# An antibody Fv against a PilZ domain-containing protein

The target was a PilZ domain-containing protein from Massilia.

Target sequence: MTVEQRNSLRRVIKTKALLALDGRGTDSGRTTDVGMDGLGINFPDPVDAGRPGYVRFTVLMEGQPSVVTARVKTQYCIFSQGEFKVGLQFMDLDQSASVVISRYLR

Starting Fv, numbered sequentially along each chain: VH: EVQLQQSGAELVKPGASVKLSCKASGYNFNKGAFHWVKQRPGRGLEWIGRIWPAYDYAKYNEKFKSKATLTVDKPSSTAYMQLSSLTSEDSAVYYCARELQFGSSRLEYWGQGTTLTVSS VL: QAVVTQESALTTSPGETVTLTCRSSTGAVTTSHYANWVQEKPDHLFTGLIGGTSNRLPGVPARFSGSLIGNKAALTITGAQTEDEAIYFCALGTGGYLVFGGGTKLTVL

Backbone model:
């Protein structure tokens, strides 16, 4: 299992995220990094690659929280240091989510 | 097709250790997880823990962290559970159960169980 | 730690619809609990029925369905058959851990 080569700038983000993969329930995890193309999340359990779903997480900028909800697809799942790092690809960012993430990456 | 064959009954003395086995066939051993479950009469089922063969990584019910050790042997497609410092409280039937897909939490296939008797 | 509670016993008749429930001491059961339903028949024969709240496992008859009803997970048998007489366990997951309920003995008269 290898980490996919990223197409955009990534910035560390450490916040709680909720992941709702199609055909499962809602899983809670911690974000690791975000870019315009995707989001990294740590989970206590593994997931399959290629699974579509939705993610909800908070971006904190200058003390002001913004909630992002986006459609995603799982790309990879890597085990490291007792946790599973899951890579999510954003399938469709709406305008508000795109603006929030773009500002955070600045 | 998917079959889980567990090792035979065990009679052991208090203080000893025992290693129970669960041999899998009919699917990719590295997919999903193995679960271990304890059944005592009148006590229902207790989840002991799970191991993901692909990651050689186990999670345990807190009650069993100092009692049970889960391992796998990929070449033989076998999952193991070692129980240590045995007491009469460990006398039970132990099952392995198979979760075939990551994150499904579906206990699809079960072994026939192994009876453990701890007797002085 | 969570306690998972099921009816101790239920009685139904062939052709009737029966619903078994599964409750958590920590609050409402949600899809994040990944409710599992497992059938135990005589001689310790265990068969998985439902996983992930509502996903029927391969080979399981269509009369078995899983759902959330109010604050509980539910297993519904629509048109019970005499062969459905068994003990039914639910398991609820949290944070990668599972807890089993006490089991419901279903009698089909």
């Amino acid at each position: 299992m290898t980490v996919e080569q990223r197409n955009s700038l990534r910035r560390v983000i450490k916040t709680k995220a909720l992941l709702a993969l199609d055909g499962r329930g809602t899983d809670s995890g911690r974000t690791t990094d975000v870019g315009m193309d995707g989001l990294g999340i740590n989970f206590p359990d593994p997931v399959d690659a290629g699974r579509p779903g939705y993610v909800r997480f908070t971006v904190l900028m200058e003390g002001q929280p913004s909630v992002v909800t986006a459609r995603v697809k799982t790309q990879y799942c890597i085990f490291s240091q007792g946790e599973f790092k899951v890579g999510l690809q954003f399938m469709d960012l709406d305008q508000s989510a795109s603006v929030v993430i773009s500002r955070y990456l600045r | 097709e998917v079959q889980l064959q567990q090792s035979g009954a065990e009679l052991v003395k208090p203080g000893a250790s025992v290693k129970l086995s669960c041999k899998a066939s009919g699917y990719n051993f590295n997919k999903g997880a193995f679960h271990w479950v304890k059944q005592r009469p009148g006590r229902g089922l207790e989840w002991i823990g799970r191991i993901w063969p692909a990651y050689d990584y186990a999670k345990y019910n807190e009650k069993f962290k100092s009692k049970a050790t889960l391992t796998v042997d990929k070449p033989s497609s076998t999952a193991y559970m070692q129980l240590s410092s045995l007491t009469s409280e460990d006398s039970a039937v132990y099952y392995c159960a198979r979760e075939l897909q990551f994150g499904s939490s579906r206990l699809e296939y079960w072994g026939q169980g192994t009876t453990l008797t701890v007797s002085s | 730690q969570a306690v998972v509670t099921q009816e101790s016993a239920l009685t139904t008749s062939p052709g009737e619809t029966v619903t078994l429930t599964c409750r958590s001491s920590t609050g409402a059961v949600t899809t994040s609990h990944y409710a599992n339903w497992v059938q135990e028949k005589p001689d310790h024969l265990f068969t998985g029925l439902i996983g992930g709240t509502s996903n029927r496992l391969p080979g399981v008859p269509a009369r078995f369905s899983g759902s959330l009803i109010g604050n509980k997970a539910a297993l519904t048998i629509t048109g019970a058959q005499t062969e459905d007489e068994a003990i039914y366990f639910c398991a609820l997951g949290t944070g990668g851990y599972l807890v089993f309920g006490g089991g419901t003995k279903l009698t089909v008269l």

All structures were predicted, and each verdict on binding came from scoring a modelled interface rather than from measurement.

## CDR-H2 and the target's aromatic patch

Step 1, heavy-chain R50->P + heavy-chain Y55->F + light-chain S32->F, underperformed in silico against the starting design, the first reference. Y55 had rested against target P46, F79 and F84, R50 had grazed target D45, and S32 had hydrogen-bonded to the backbone of target T26. The variant could not be placed reliably. Since phenylalanine preserves the ring, the proline or the added light-chain bulk may have mattered more.

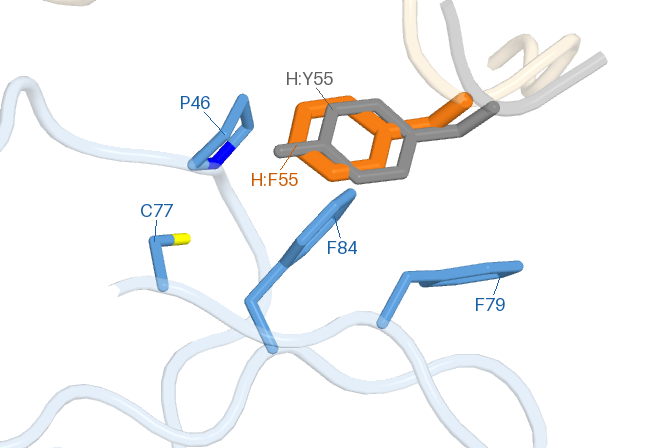
Heavy-chain Y55->F beside target P46, F79 and F84, with the old side chain gray, the new one orange and target residues blue. In every panel, a dashed line is a polar contact in that particular model; only those that persist from model to model count as bonds in the text.

In step 2, heavy-chain Y55->E + heavy-chain G103->Y was far inferior by the score. No dependable binding arrangement emerged. Glutamate plausibly suited the nonpolar patch poorly, while tyrosine may have crowded the spot where glycine had skimmed target R24 and P46.

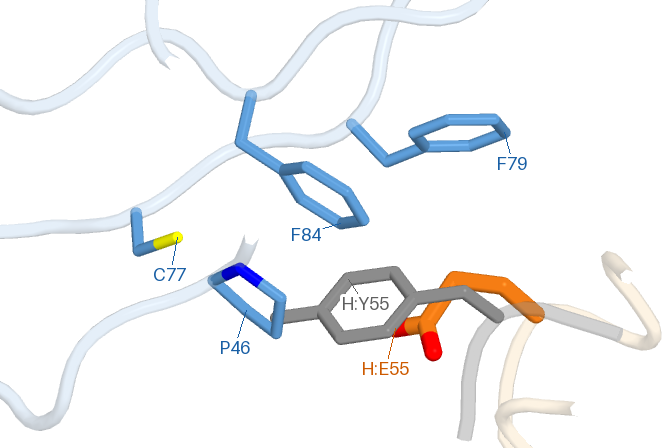
Heavy-chain Y55->E, overlaid on the earlier pose, near target P46, F79 and F84.

Step 3 combined heavy-chain R50->E + heavy-chain Y55->G + light-chain Y34->L and gave a much poorer predicted binder. Its placement was also uncertain. Glycine removed the ring, glutamate risked repelling target D45, and leucine could not reproduce Y34's hydrogen bonds to target R24 and D27. The starting design remained the reference.

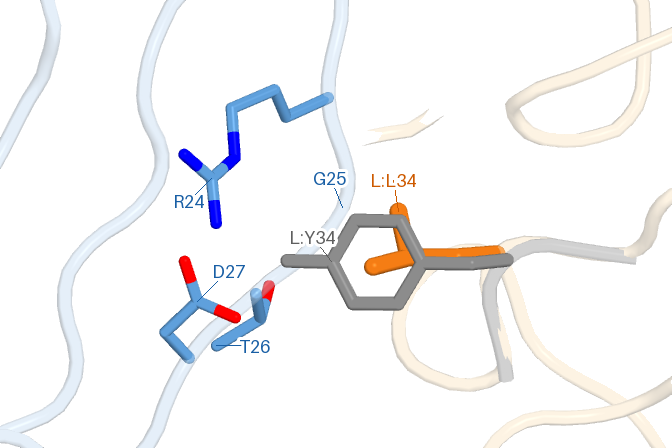
Light-chain Y34->L, overlaid on the earlier pose, near target R24, T26 and D27.

## CDR-H3 between target R24 and D48

Heavy-chain F102->Y + heavy-chain S104->D outperformed the reference in silico in step 4 and replaced it. Y102 kept phenylalanine's packing on target P46 and V47, extended it to D48, and formed a backbone hydrogen bond with R24. D104 lay against target R24, whereas serine had lacked a steady partner. These gains apparently outweighed lost packing between heavy-chain W52 and target D45.

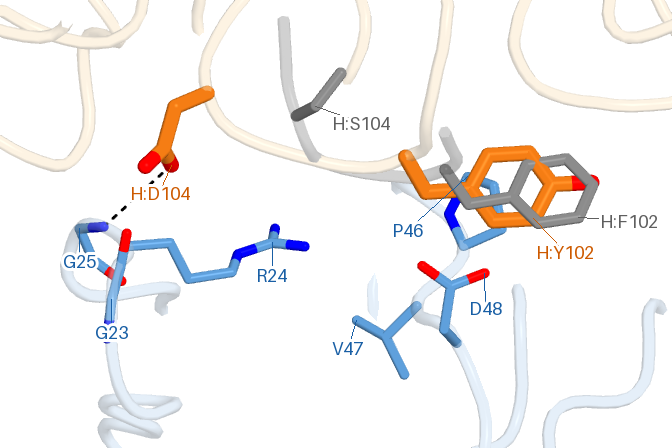
Heavy-chain F102->Y + S104->D among target R24, P46, V47 and D48.

Step 5, heavy-chain Q101->D + heavy-chain S105->Y + light-chain S32->T, was inferior by the score. Neither heavy-chain position had engaged the target steadily. Y105 now hydrogen-bonded to target D45, but D101 sat near the like charge of target D48 without a compensating partner, a possible cost. T32 exchanged serine's hydrogen bond to the target T26 backbone for packing.

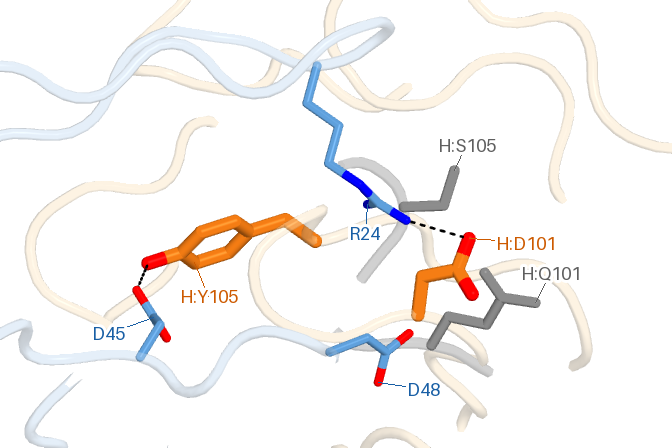
Heavy-chain Q101->D + S105->Y with target R24, D45 and D48.

With heavy-chain D104->E + light-chain T31->V + light-chain G96->F, step 6 underperformed badly in silico. The longer acid left target R24 for a salt bridge with R51. Valine still touched target G25 but, lacking a hydroxyl, lost threonine's hydrogen bond to the T26 backbone. F96 only brushed target P44 and D45. The new salt bridge apparently could not offset the loosened hold on target R24 through T26.

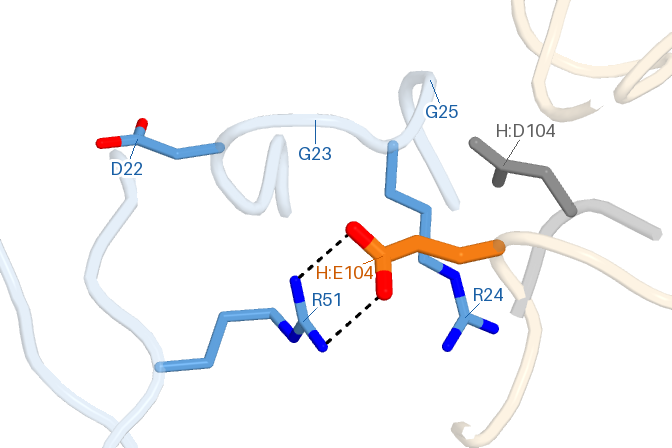
Heavy-chain D104->E near target R24, G25 and R51.

## The contacts at target D45 and T26

Step 7 introduced heavy-chain W52->Y + light-chain S32->T + light-chain Y34->H, yielding a better predicted binder and a new reference. Tryptophan had packed against target P46 and F84. Tyrosine gave up F84 but kept P46, and both touched and hydrogen-bonded to D45, combining a ring with a polar tip.

H34 lost tyrosine's bond to target R24, retained one to D27, rested on G25 and bonded to the T26 backbone. It thus supplied a contact that T32 surrendered in favor of packing on T26. Heavy-chain Q101 also engaged target R24, although heavy-chain R106 approached that like charge. No single substitution could claim the gain.

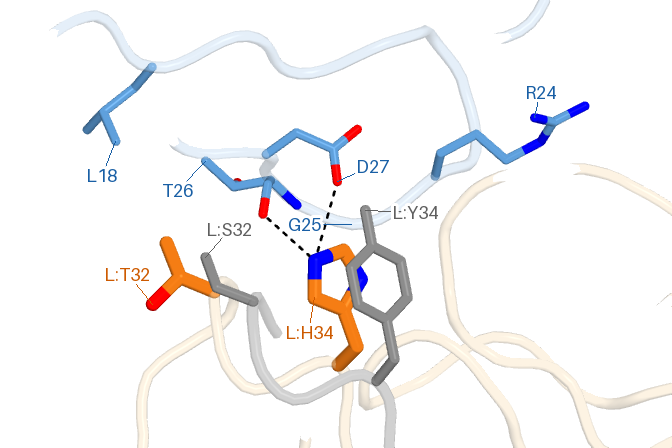
Light-chain Y34->H + S32->T along target R24, G25, T26 and D27.

Heavy-chain Y52->K + heavy-chain D104->S + light-chain T32->S proved far inferior by the score in step 8. The model found no trustworthy pose. Lysine might have paired with target D45 but offered no ring for P46. The serines put at risk D104's contacts with target R24 and the G25 backbone, and T32's packing on T26.

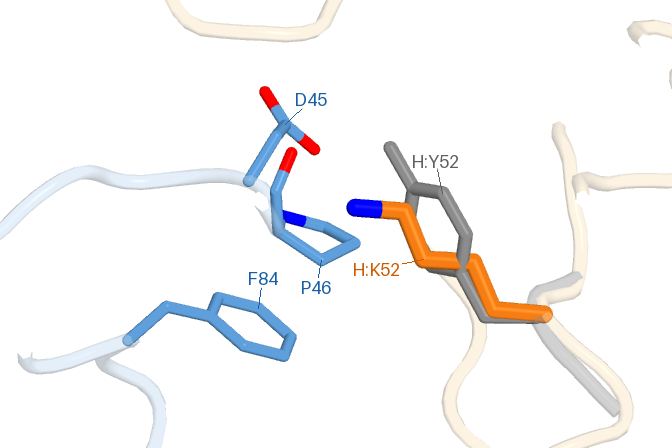
Heavy-chain Y52->K, overlaid on the earlier pose, near target D45, P46 and F84.

## CDR-H3 and its surroundings

In step 9, heavy-chain Y102->F + heavy-chain G103->A made a poorer predicted binder. F102 retained packing only on target D48, losing P46, V47 and the backbone hydrogen bond with R24. A103 lost glycine's faint touch on target P46. Phenylalanine had reached P46 and V47 in the starting design, so alanine may have shifted the loop.

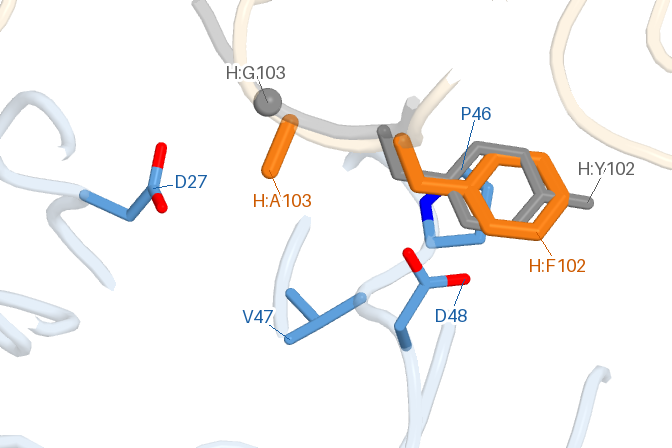
Heavy-chain Y102->F + G103->A near target P46, V47 and D48.

Step 10, heavy-chain Q101->D + light-chain H33->N + light-chain A35->P, was superior by the score and became the reference. D101 abandoned glutamine's hydrogen bond and packing with target R24. It again neighbored target D48, but unlike in step 5 it also formed a salt bridge with R51, which plausibly compensated. Neither light-chain position contacted the target steadily before or after, though both could have reshaped CDR-L1.

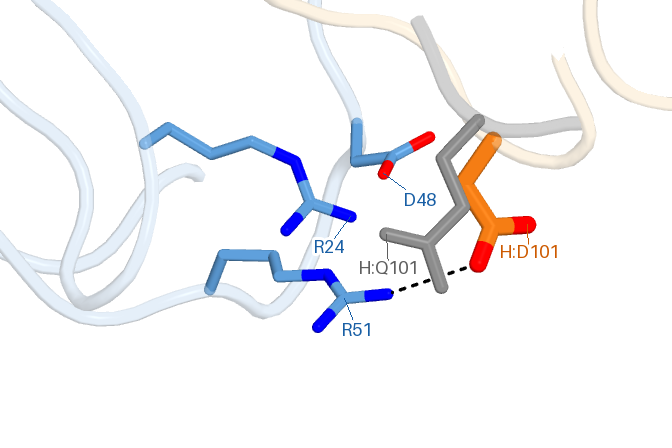
Heavy-chain Q101->D with target R24, D48 and R51.

Heavy-chain N30->T + heavy-chain E99->Q + light-chain L98->W underperformed in silico in step 11. None of these positions held a stable target contact in either design, suggesting an indirect effect. Heavy-chain R106 traded its contact with target R24 for a salt bridge with D27, and light-chain N55 lost its hydrogen bond to the target G23 backbone.

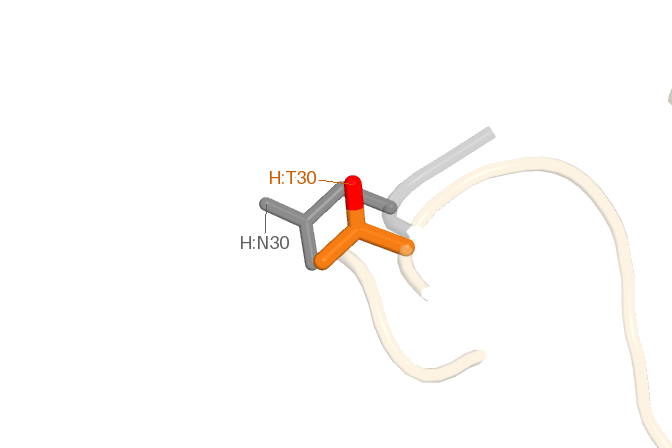
Heavy-chain N30->T, with no target residue close enough to draw.

Step 12 tried heavy-chain N30->T + heavy-chain D56->N + heavy-chain S105->Y, a much poorer predicted binder. Positions 30 and 56 remained without steady partners. Y105 gained a hydrogen bond to target D45, while heavy-chain R106 stopped packing on target R24. These modest changes did not explain so large a drop.

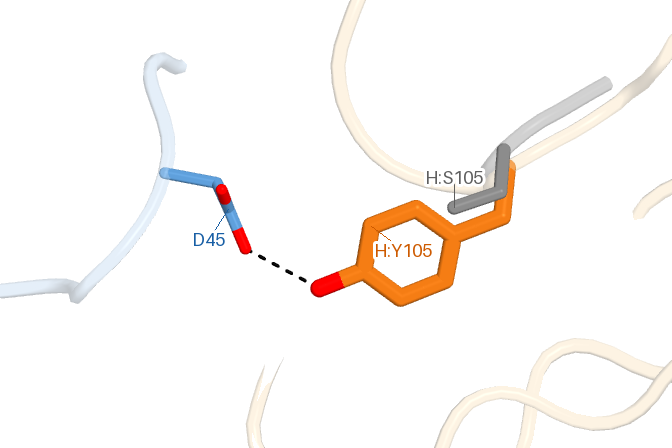
Heavy-chain S105->Y beside target D45.

In step 13, heavy-chain S105->Y + heavy-chain R106->K was inferior by the score. This time Y105, like serine, found no lasting partner. Lysine only grazed target G23 and R24, whereas arginine had packed on R24. Flat guanidinium groups can stack despite their like charges, which may have favored arginine.

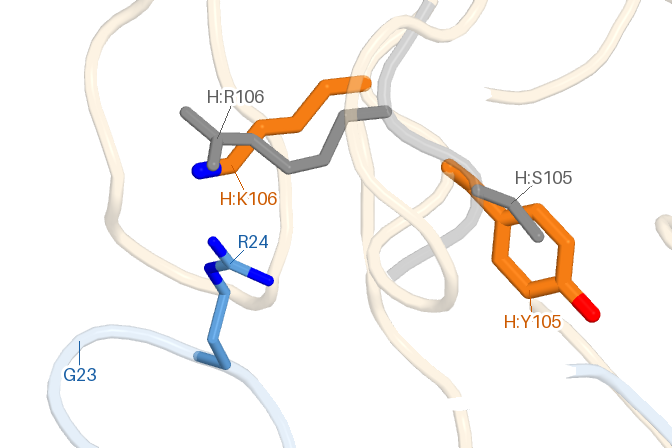
Heavy-chain R106->K + S105->Y near target G23 and R24.

## The flanking loops and the CDR-H3 tip

Step 14, heavy-chain Y52->N + light-chain G52->Q + light-chain N55->Y, heavily underperformed in silico. Its position on the target was unresolved. Asparagine removed the ring that had met target D45 and P46. In the light chain, glutamine added bulk near target G25, and tyrosine replaced the amide side chain at a position bonded to the target G23 backbone.

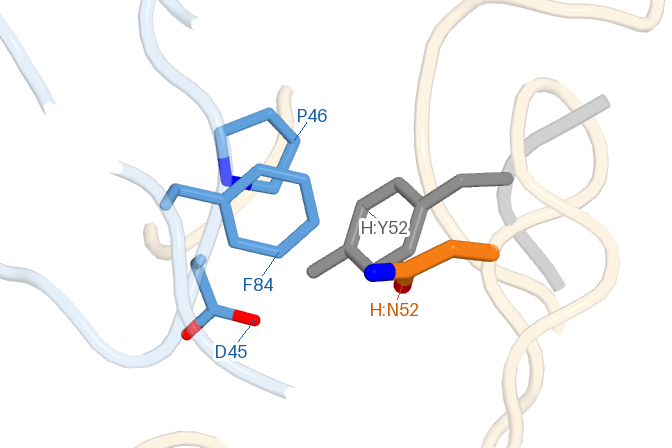
Heavy-chain Y52->N near target D45, P46 and F84.

Heavy-chain N30->T + heavy-chain K31->D + heavy-chain S105->Y gave a far poorer predicted binder in step 15. Positions 30 and 31 still lacked steady contacts, and Y105 merely skimmed target D45. Heavy-chain D101 gained packing on target R24, but heavy-chain Y102 lost a backbone hydrogen bond with target D48. The contacts left the size of the decline unexplained.

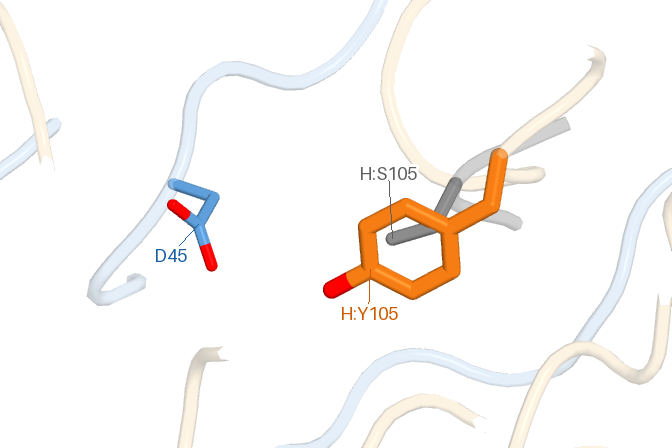
Heavy-chain S105->Y near target D45.

In step 16, heavy-chain Y52->H + heavy-chain Y102->S + light-chain T32->Q was far inferior by the score. H52 kept target P46 but lost D45. S102 only brushed target R51, forfeiting tyrosine's packing on P46, V47 and D48 and its backbone hydrogen bonds with R24 and D48. Q32 still rested on target T26, while heavy-chain R106 slipped off target R24. Losing both tyrosines was the likeliest cause.

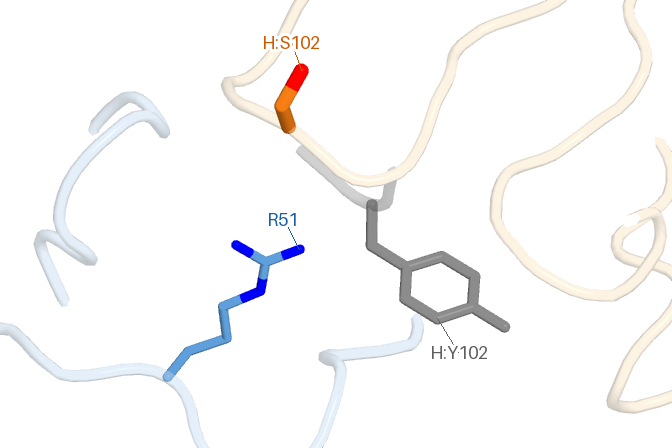
Heavy-chain Y102->S near target R51, with the old binder overlaid on the new pose.

## The interface as a whole

The step 10 design was the best overall, a far better predicted binder than the start, with a confidently modelled interface. It carried heavy-chain W52->Y + Q101->D + F102->Y + S104->D and light-chain S32->T + H33->N + Y34->H + A35->P.

Final Fv: VH: EVQLQQSGAELVKPGASVKLSCKASGYNFNKGAFHWVKQRPGRGLEWIGRIYPAYDYAKYNEKFKSKATLTVDKPSSTAYMQLSSLTSEDSAVYYCARELDYGDSRLEYWGQGTTLTVSS VL: QAVVTQESALTTSPGETVTLTCRSSTGAVTTTNHPNWVQEKPDHLFTGLIGGTSNRLPGVPARFSGSLIGNKAALTITGAQTEDEAIYFCALGTGGYLVFGGGTKLTVL

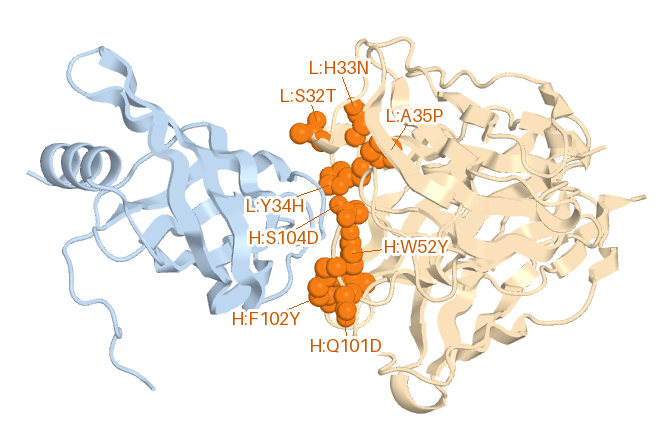
The final complex, with the target pale blue, the binder pale orange and side chains differing from the start as orange spheres.

The predictions favored aromatic cover for the target's nonpolar surface: heavy-chain Y55 and Y57 on F79 and F84, and heavy-chain Y52 and Y102 around P46. They also favored complementary charges, with heavy-chain R50 and K59 at target D45 and heavy-chain D101 at target R51. Target G23 through D27 was best served by heavy-chain D104 and R106, together with compact polar side chains at light-chain T31, T32, H34 and N55.

The changes to avoid, judged only in combinations, were removing the heavy-chain rings at 52, 55 or 102, enlarging heavy-chain G103, installing tyrosine at heavy-chain 105, and placing an acid near target D48 without a basic partner. An added hydrogen bond or salt bridge did not improve predicted binding in the variants that also gave up packing at target R24 from heavy-chain 104 or 106.